# Fitting a helical minibinder to an ArsR family regulator

How does a small protein cover a patch of leucines and aromatic rings that is interspersed with charged residues? Oily side chains need close-fitting partners to shield them from water, while the arginines and aspartates beside them need polar partners or continued access to solvent. This site, on an ArsR family transcriptional regulator from Chloroflexota, posed both demands to a 71-residue minibinder.

The target sequence, possibly one domain of the protein: MSEGNPQINRVLDALGNQVRRDILLMLREGPMPVGTIATHFSISRPAISKHLRILQEADLVGYNINGTSNVFYLKPAGFRDLRVYLDLFWDDALAHFKRFAEGNRHLEP

The starting binder: SLSPKEEFEELKEEYENYAENSDDEDNIFVYLAILAKLIKLIKKVKDPELFEEAADLLKEVMDKAFEKLDQ

Predicted complex (target, then binder):
Amino acid sequence: MSEGNPQINRVLDALGNQVRRDILLMLREGPMPVGTIATHFSISRPAISKHLRILQEADLVGYNINGTSNVFYLKPAGFRDLRVYLDLFWDDALAHFKRFAEGNRHLEP
Amino acid sequence: SLSPKEEFEELKEEYENYAENSDDEDNIFVYLAILAKLIKLIKKVKDPELFEEAADLLKEVMDKAFEKLDQ
Repeated sequence: MSEGNPQINRVLDALGNQVRRDILLMLREGPMPVGTIATHFSISRPAISKHLRILQEADLVGYNINGTSNVFYLKPAGFRDLRVYLDLFWDDALAHFKRFAEGNRHLEP
Repeated sequence: SLSPKEEFEELKEEYENYAENSDDEDNIFVYLAILAKLIKLIKKVKDPELFEEAADLLKEVMDKAFEKLDQ
């Protein structure tokens, strides 16, 4: 299991909010300034900035400063790390199931 | 509070409804959110038949999410 990997927990928590998922979908189309992102939602711009900070802390987005505006973009490496974690978690889940089935004296598949 | 079986049925329904009602590009990050919930469920499931069902769903949703993410 991925104990001692608090970053994955941050990723999973970040994905638990619908606004953050919608922001990620928008950024999939390309980098976008925070002001532009905010125009797509009914919540305040400070609330959007808070969501972006959560995504940044989970390493799912980054930003560049362009004049007075932060331009946000997806960070593919954060999602690849999540994929690696999920593959290992699934392998561990399958191994756990096999041990449980063997404990129940499984004869054959 | 929901039993693990009831939690599984809700997650399965959430996935199937979202996947079936997608007219356009799915929000692939919804699938990742469902995966997060499945991970939590699998860690507490003790019934081997439910465990197998949940693990199979996890794999199906993983494949869906990451196939689309790579595009």

The structures and binding effects described here all came from prediction rather than measurement. Each trial made substitutions in the working design, meaning the best binder up to that point, and was compared with it.

## Trial 1: phenylalanine 29 to alanine, leucine 69 to aspartate

The variant with phenylalanine 29 to alanine and leucine 69 to aspartate was predicted to bind far less strongly. Phe29, on the binder's second helix, had nestled among the target's Leu15, Arg21, Leu24, Leu25 and Phe79. Leu69, on the third helix, had also touched Phe79.

The variant could not be placed reliably on the target and was dropped. Removing the ring probably left a hollow, and aspartate would be a poor neighbour for an aromatic surface.

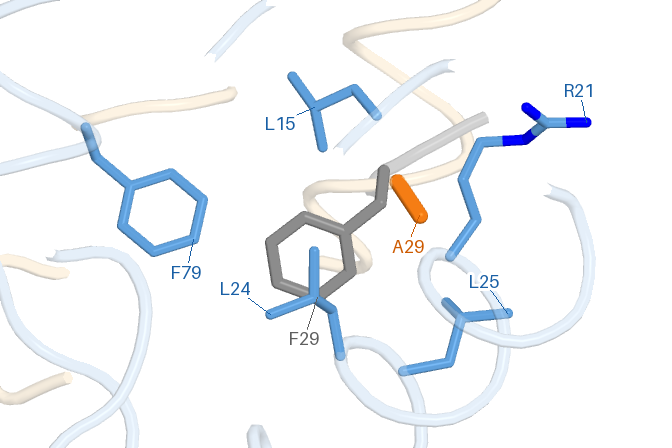
Phenylalanine 29 to alanine, with the old side chain gray, the new one orange, and target residues Leu15, Arg21, Leu24, Leu25 and Phe79 blue. Throughout, dashed lines are the polar contacts of just the one model drawn; the description keeps to bonds found in a majority of the models.

## Trial 2: lysine 43 to valine, phenylalanine 66 to glutamine

With lysine 43 to valine and phenylalanine 66 to glutamine included, the binder was expected to fall far short of the working design. Lys43, on the second helix, had lain against the target's Phe89, while Phe66, on the third, had covered Leu82, Arg83 and Leu86. No dependable complex emerged. Polar glutamine may have suited those leucines poorly, and valine may have lacked lysine's reach.

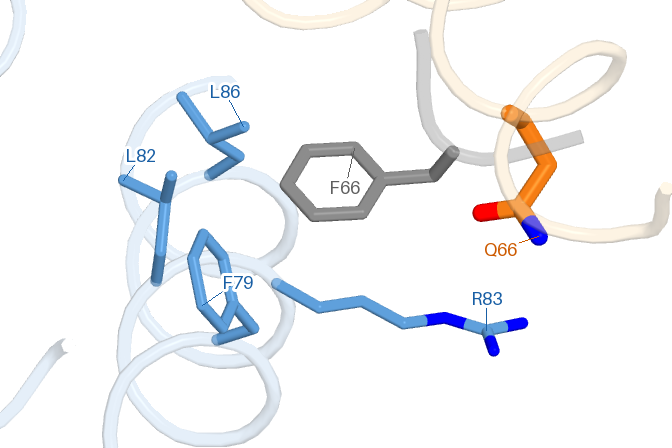
Phenylalanine 66 to glutamine, beside the target's Phe79, Leu82, Arg83 and Leu86.

## Trial 3: phenylalanine 29 to isoleucine, isoleucine 39 to tryptophan

Phenylalanine 29 to isoleucine and isoleucine 39 to tryptophan made a poorer predicted binder. Ile39, on the second helix, had met the target's Leu12, Leu86 and Phe89, where tryptophan might have been too bulky. Isoleucine kept position 29 oily but could not reproduce a flat ring's shape. The new contacts were uncertain, and either substitution could have been responsible.

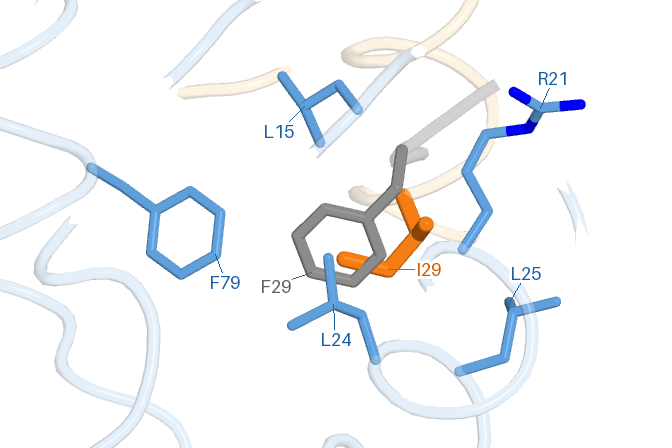
Phenylalanine 29 to isoleucine, among the target's Leu15, Arg21, Leu24, Leu25 and Phe79.

## Trial 4: phenylalanine 51 to glutamate, lysine 59 to valine

The variant carrying phenylalanine 51 to glutamate and lysine 59 to valine was computed to bind much more weakly. On the binder's third helix, Phe51 had rested against the target's Ala93, His96 and Phe97, and Lys59 against Trp90. No trustworthy arrangement was found. Burying a charge in place of a ring was plausibly costly, as was losing the long lysine chain beside the tryptophan.

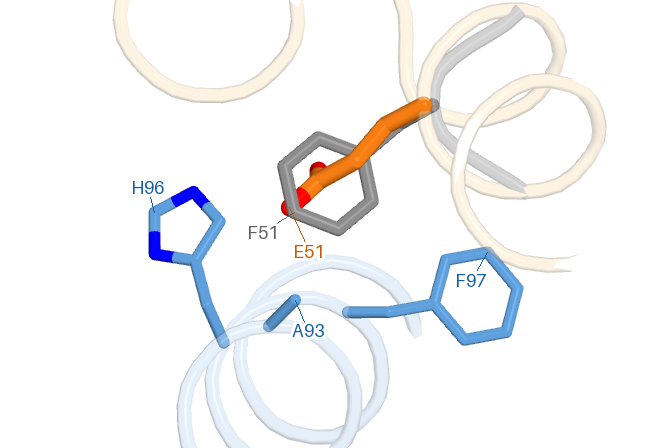
Phenylalanine 51 to glutamate, overlaid on the earlier design's pose near the target's Ala93, His96 and Phe97.

## Trial 5: phenylalanine 29 to tryptophan, lysine 43 to leucine

Given phenylalanine 29 to tryptophan and lysine 43 to leucine, the binder was predicted to underperform the working design by a wide margin. Its placement was unresolved. Tryptophan preserved aromatic character, but its double ring may not have fitted between the target's Leu15, Leu24 and Leu25. The effect of leucine near the target's Phe89 could not be separated out.

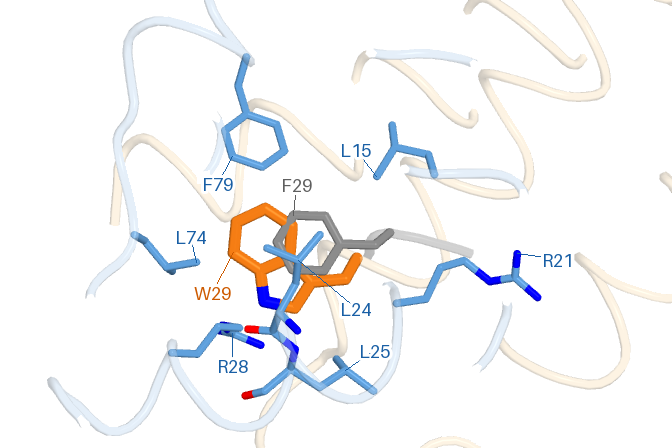
Phenylalanine 29 to tryptophan, with target residues including Leu15, Leu24, Leu25, Leu74 and Phe79.

## Trial 6: isoleucine 42 to valine, methionine 62 to leucine

Isoleucine 42 to valine and methionine 62 to leucine gave a weaker modelled binder. Ile42, on the second helix, had touched the target's Phe89, and Met62, on the third, had stretched across Leu86, Asp87 and Trp90. Both replacements were hydrophobic but shorter. Lost reach was a reasonable explanation, though there was no reliable structure to confirm it.

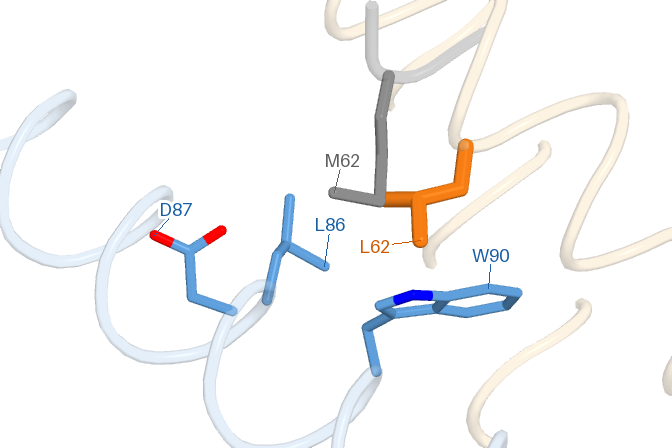
Methionine 62 to leucine, facing the target's Leu86, Asp87 and Trp90.

## Trial 7: isoleucine 28 to aspartate, phenylalanine 66 to glutamine

The variant combining isoleucine 28 to aspartate with phenylalanine 66 to glutamine was expected to bind less strongly. Ile28, on the second helix, had leaned on the target's Arg28. Aspartate could in principle pair with that arginine, but the complex was too uncertain to tell. Both variants with Gln66 had now lost ground, suggesting that the target's Leu86 region preferred a nonpolar cover.

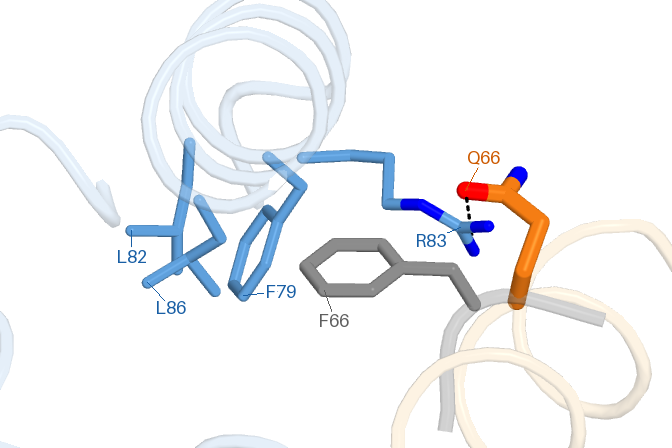
Phenylalanine 66 to glutamine, opposite the target's Phe79, Leu82, Arg83 and Leu86.

## Trial 8: phenylalanine 29 to glutamate, phenylalanine 66 to arginine

With phenylalanine 29 to glutamate and phenylalanine 66 to arginine in place, the binder was predicted to trail far behind the working design. Two rings that had covered target leucines became charged groups, which are expensive to take out of water. That probably explained the lack of a credible complex. The starting sequence remained the working design.

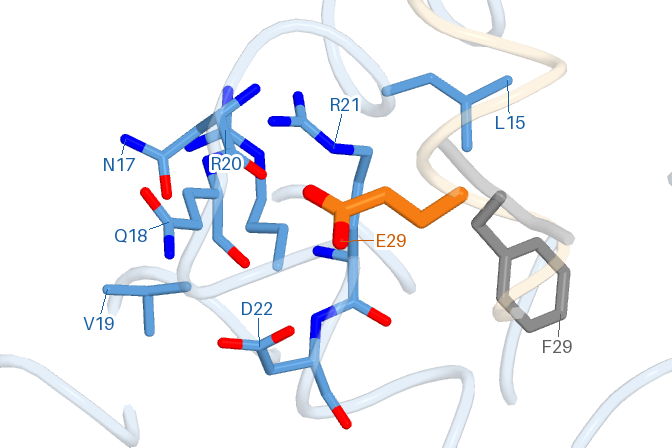
Phenylalanine 29 to glutamate, superimposed on the earlier design's pose near target residues including Leu15, Arg21 and Asp22.

## Trial 9: alanine 55 to leucine, leucine 58 to phenylalanine

Alanine 55 to leucine and leucine 58 to phenylalanine made a better predicted binder, and both were carried forward. On the third helix, Ala55 had offered only a backbone hydrogen bond to the target's Trp90, whereas Leu55 lay against Trp90, Ala93 and Phe97. Phe58 kept its predecessor's contacts with the target's Phe89 and Trp90 and added Leu86.

Elsewhere, the binder's Ile39 traded Leu86 for Tyr85, its Leu32 left Phe79, and its Met62 left Asp87. Fuller packing around Trp90 apparently outweighed those losses.

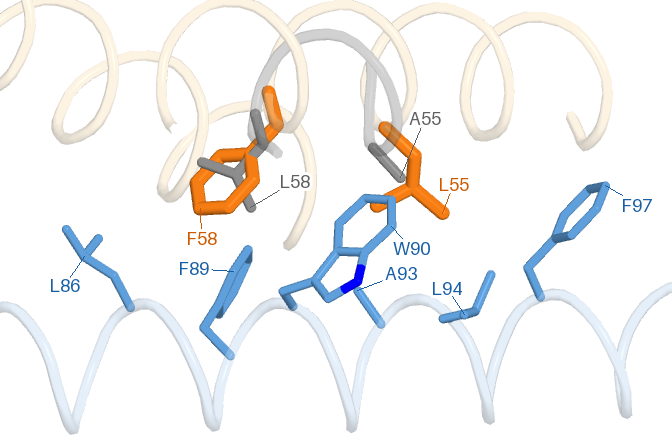
Alanine 55 to leucine and leucine 58 to phenylalanine, along the target's Leu86, Phe89, Trp90, Ala93, Leu94 and Phe97.

## Trial 10: asparagine 27 to tryptophan, lysine 43 to tyrosine

The variant with asparagine 27 to tryptophan and lysine 43 to tyrosine was modelled as binding far less strongly. From a binder loop, Asn27 had hydrogen-bonded to the target's Asp22 and the backbone of Arg21 while touching Leu25. The binder's Lys43 had met Phe89. Large rings may have crowded either spot, but without a settled binding geometry the cause stayed open.

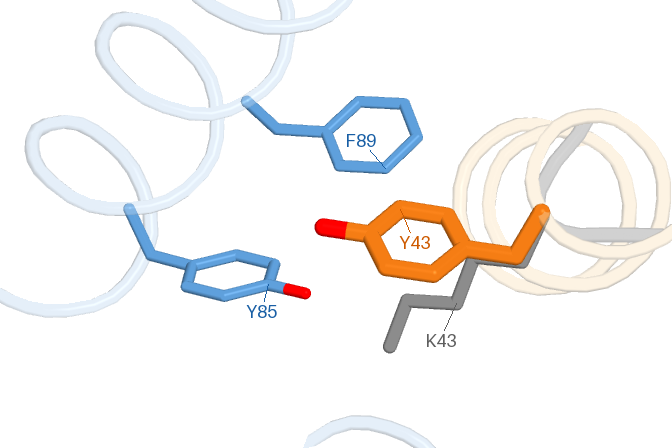
Lysine 43 to tyrosine, laid over the earlier design's pose beside the target's Tyr85 and Phe89.

## Trial 11: phenylalanine 66 to tryptophan, leucine 69 to phenylalanine

Once phenylalanine 66 to tryptophan and leucine 69 to phenylalanine were included, the binder was expected to outbind the working design. Both were kept. Trp66 covered the same target residues as before, Arg83 and Leu86, with a broader ring. Leu69 had by now only grazed the target's Arg28, whereas Phe69 reached Phe79 and made a backbone hydrogen bond to Arg28. Together, the larger side chains probably seated the end of the third helix more snugly.

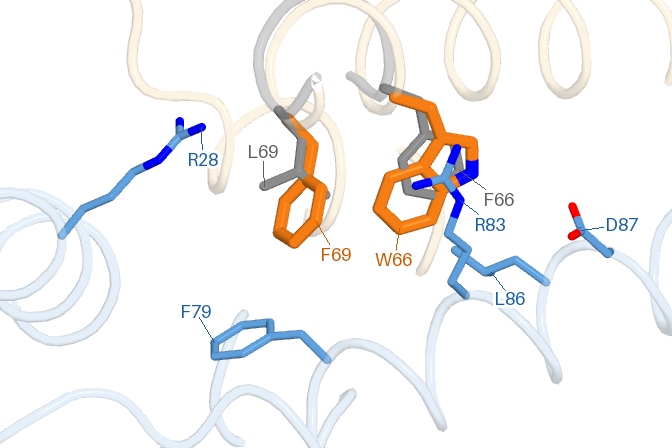
Phenylalanine 66 to tryptophan and leucine 69 to phenylalanine, with the target's Arg28, Phe79, Arg83, Leu86 and Asp87.

## Trial 12: proline 48 to isoleucine, phenylalanine 51 to tyrosine

Proline 48 to isoleucine and phenylalanine 51 to tyrosine gave a stronger computed binder, which became the working design. Early in the third helix, Pro48 had touched only the target's Phe100, while Ile48 also reached Phe97, Ala101 and Arg105. Tyr51 retained the target's Ala93 and Phe97, exchanged His96 for Leu107, and hydrogen-bonded to the Ala93 backbone.

The binder's Leu32 also picked up Leu15 and Phe79. Wider coverage and a satisfied hydroxyl could both have contributed.

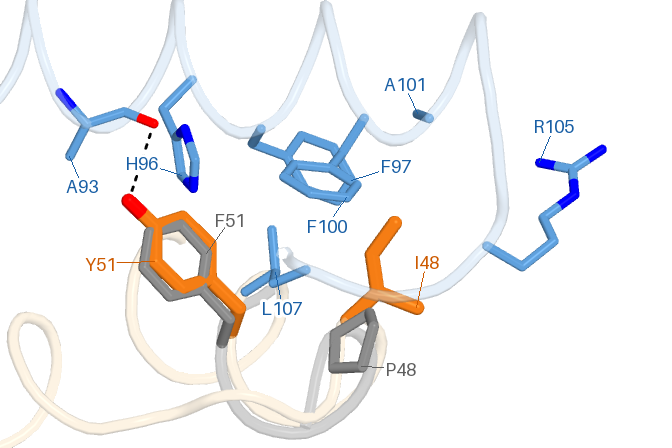
Proline 48 to isoleucine and phenylalanine 51 to tyrosine, near target residues including Ala93, Phe97, Phe100, Arg105 and Leu107.

## Trial 13: phenylalanine 29 to tryptophan, tyrosine 51 to tryptophan

The variant bearing phenylalanine 29 to tryptophan and tyrosine 51 to tryptophan was predicted to bind much less tightly. It had no convincing docked structure. Position 51 lost the hydroxyl suited to the target's Ala93 backbone, and Trp29 again accompanied a large setback, consistent with limited room among the target's leucines.

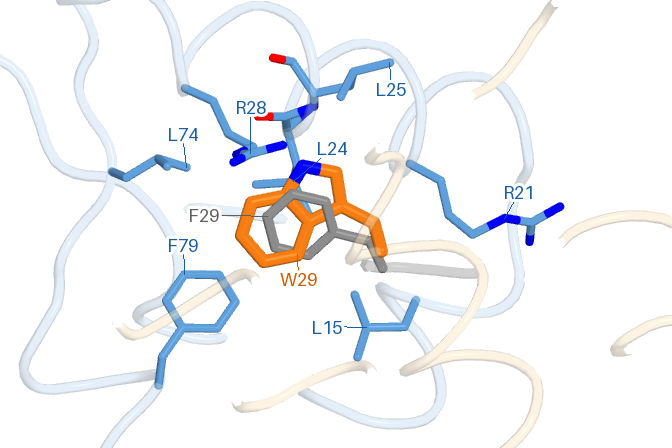
Phenylalanine 29 to tryptophan, amid target residues including Leu15, Arg21, Leu24, Leu25 and Phe79.

## Trial 14: asparagine 27 to tyrosine, lysine 43 to glutamine

With asparagine 27 to tyrosine and lysine 43 to glutamine, the binder was expected to track the working design closely, and neither was adopted. Tyr27 gave up the target's Asp22 and Leu25 without finding a lasting partner. Gln43 kept the target's Phe89 but lost Met1. The binder's Phe29 also lost Leu15, its Tyr51 lost Leu107, and its Phe69 lost the bond to Arg28.

In possible compensation, the binder's Asp26 settled against Leu25 and formed a salt bridge with Arg28.

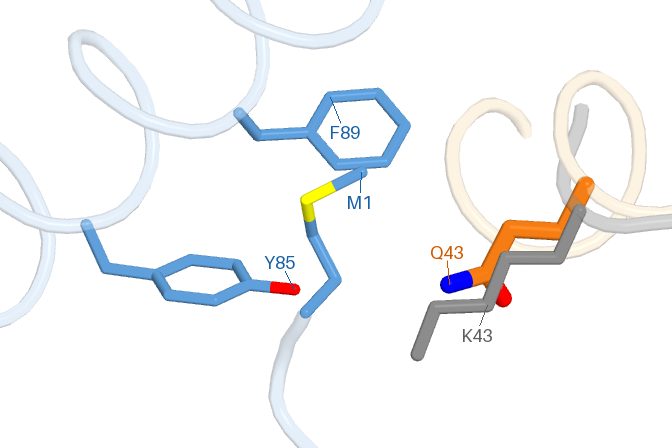
Lysine 43 to glutamine, next to the target's Met1, Tyr85 and Phe89.

## Trial 15: phenylalanine 29 to leucine, leucine 32 to methionine

Phenylalanine 29 to leucine and leucine 32 to methionine made a far poorer predicted binder. Leu29 held the target's Leu24 and Leu25 but no longer reached Leu15, Arg21 or Phe79. Met32, a turn along the helix, preserved contacts with Leu15, Phe79 and Leu82. The binder's Asn27 also released Asp22 and Leu25, and its Tyr51 left Leu107. This pointed toward the missing ring, although methionine was not tested alone.

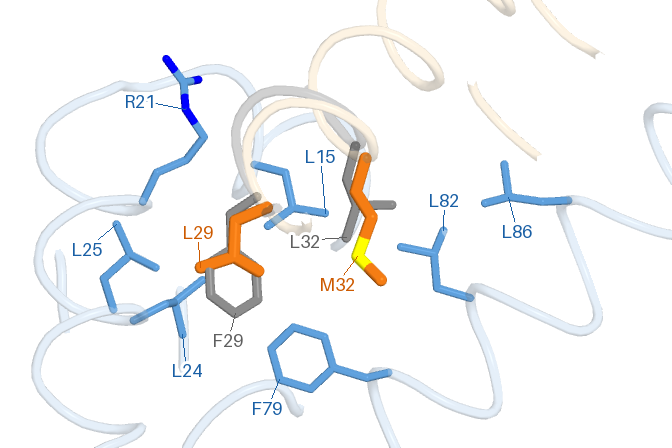
Phenylalanine 29 to leucine and leucine 32 to methionine, with target residues including Leu15, Arg21, Leu24, Leu25, Phe79 and Leu82.

## Trial 16: alanine 36 to glutamine, phenylalanine 69 to leucine

The variant with alanine 36 to glutamine and phenylalanine 69 to leucine was computed to bind less strongly and was set aside. Gln36, on the second helix, still touched the target's Leu12. Leu69 kept the backbone bond to the target's Arg28 but lost Phe79. Elsewhere, the binder's Asn27 gained Arg21 and its Phe58 lost Leu86. Reduced aromatic packing, or a polar amide beside Leu12, could have explained the decline.

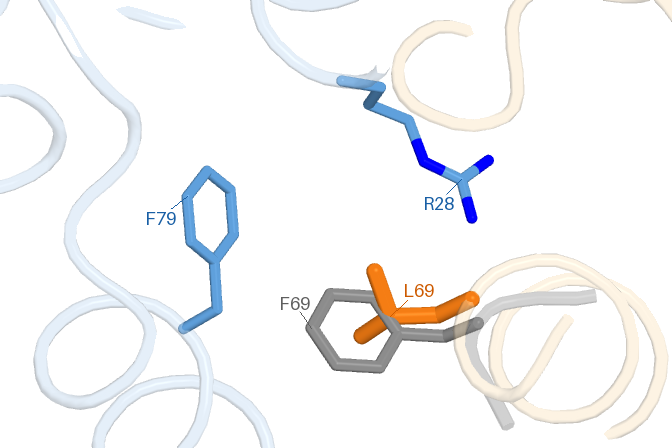
Phenylalanine 69 to leucine, beside the target's Arg28 and Phe79.

## The resulting design

The best design came from trial 12 and was predicted to bind far better than the start, with a confidently modelled interface. It combined proline 48 to isoleucine, phenylalanine 51 to tyrosine, alanine 55 to leucine, leucine 58 to phenylalanine, phenylalanine 66 to tryptophan and leucine 69 to phenylalanine, all on the third helix.

Its sequence: SLSPKEEFEELKEEYENYAENSDDEDNIFVYLAILAKLIKLIKKVKDIELYEEALDLFKEVMDKAWEKFDQ

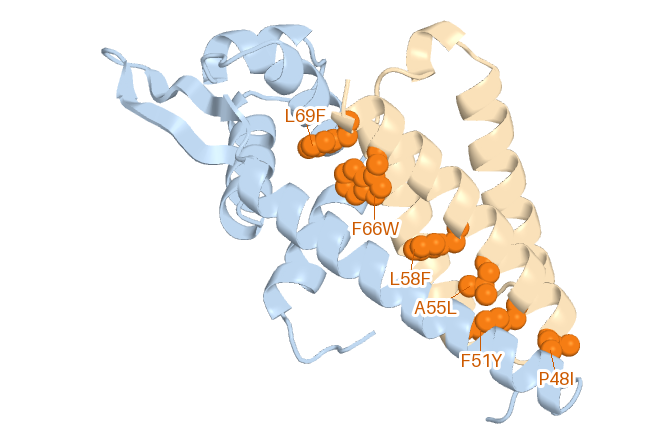
The whole final complex, with the target pale blue, the binder pale orange and the side chains that differ from the start as orange spheres.

## What this target wants from a binder

The predictions favored generous nonpolar side chains along the binder's third helix: Ile48 and Leu55 around the target's Phe97, Phe58 against Phe89 and Trp90, Trp66 over Arg83 and Leu86, and Phe69 against Phe79. Tyr51 supplied both a ring and a hydrogen bond. These arrived in pairs, so their individual contributions remained unknown.

On the second helix, the predictions favored keeping Phe29 in the target's leucine-lined pocket, supported by the binder's aliphatic Leu32, Ile39 and Ile42. Every variant that replaced Phe29 fared worse, though each carried another substitution. At the edges, the binder's Asp70 paired with Arg83 and its Asn27 with Asp22, although the latter bond appeared replaceable.

The models generally disfavored charged or amide side chains in place of the binder's interface rings, and shortening Ile42 and Met62 together. Position 43 fared best with long, polar lysine or glutamine. Extra bulk was favored only selectively, and variants with tryptophan at binder positions 27, 29, 39 or 51 were all predicted to bind more weakly.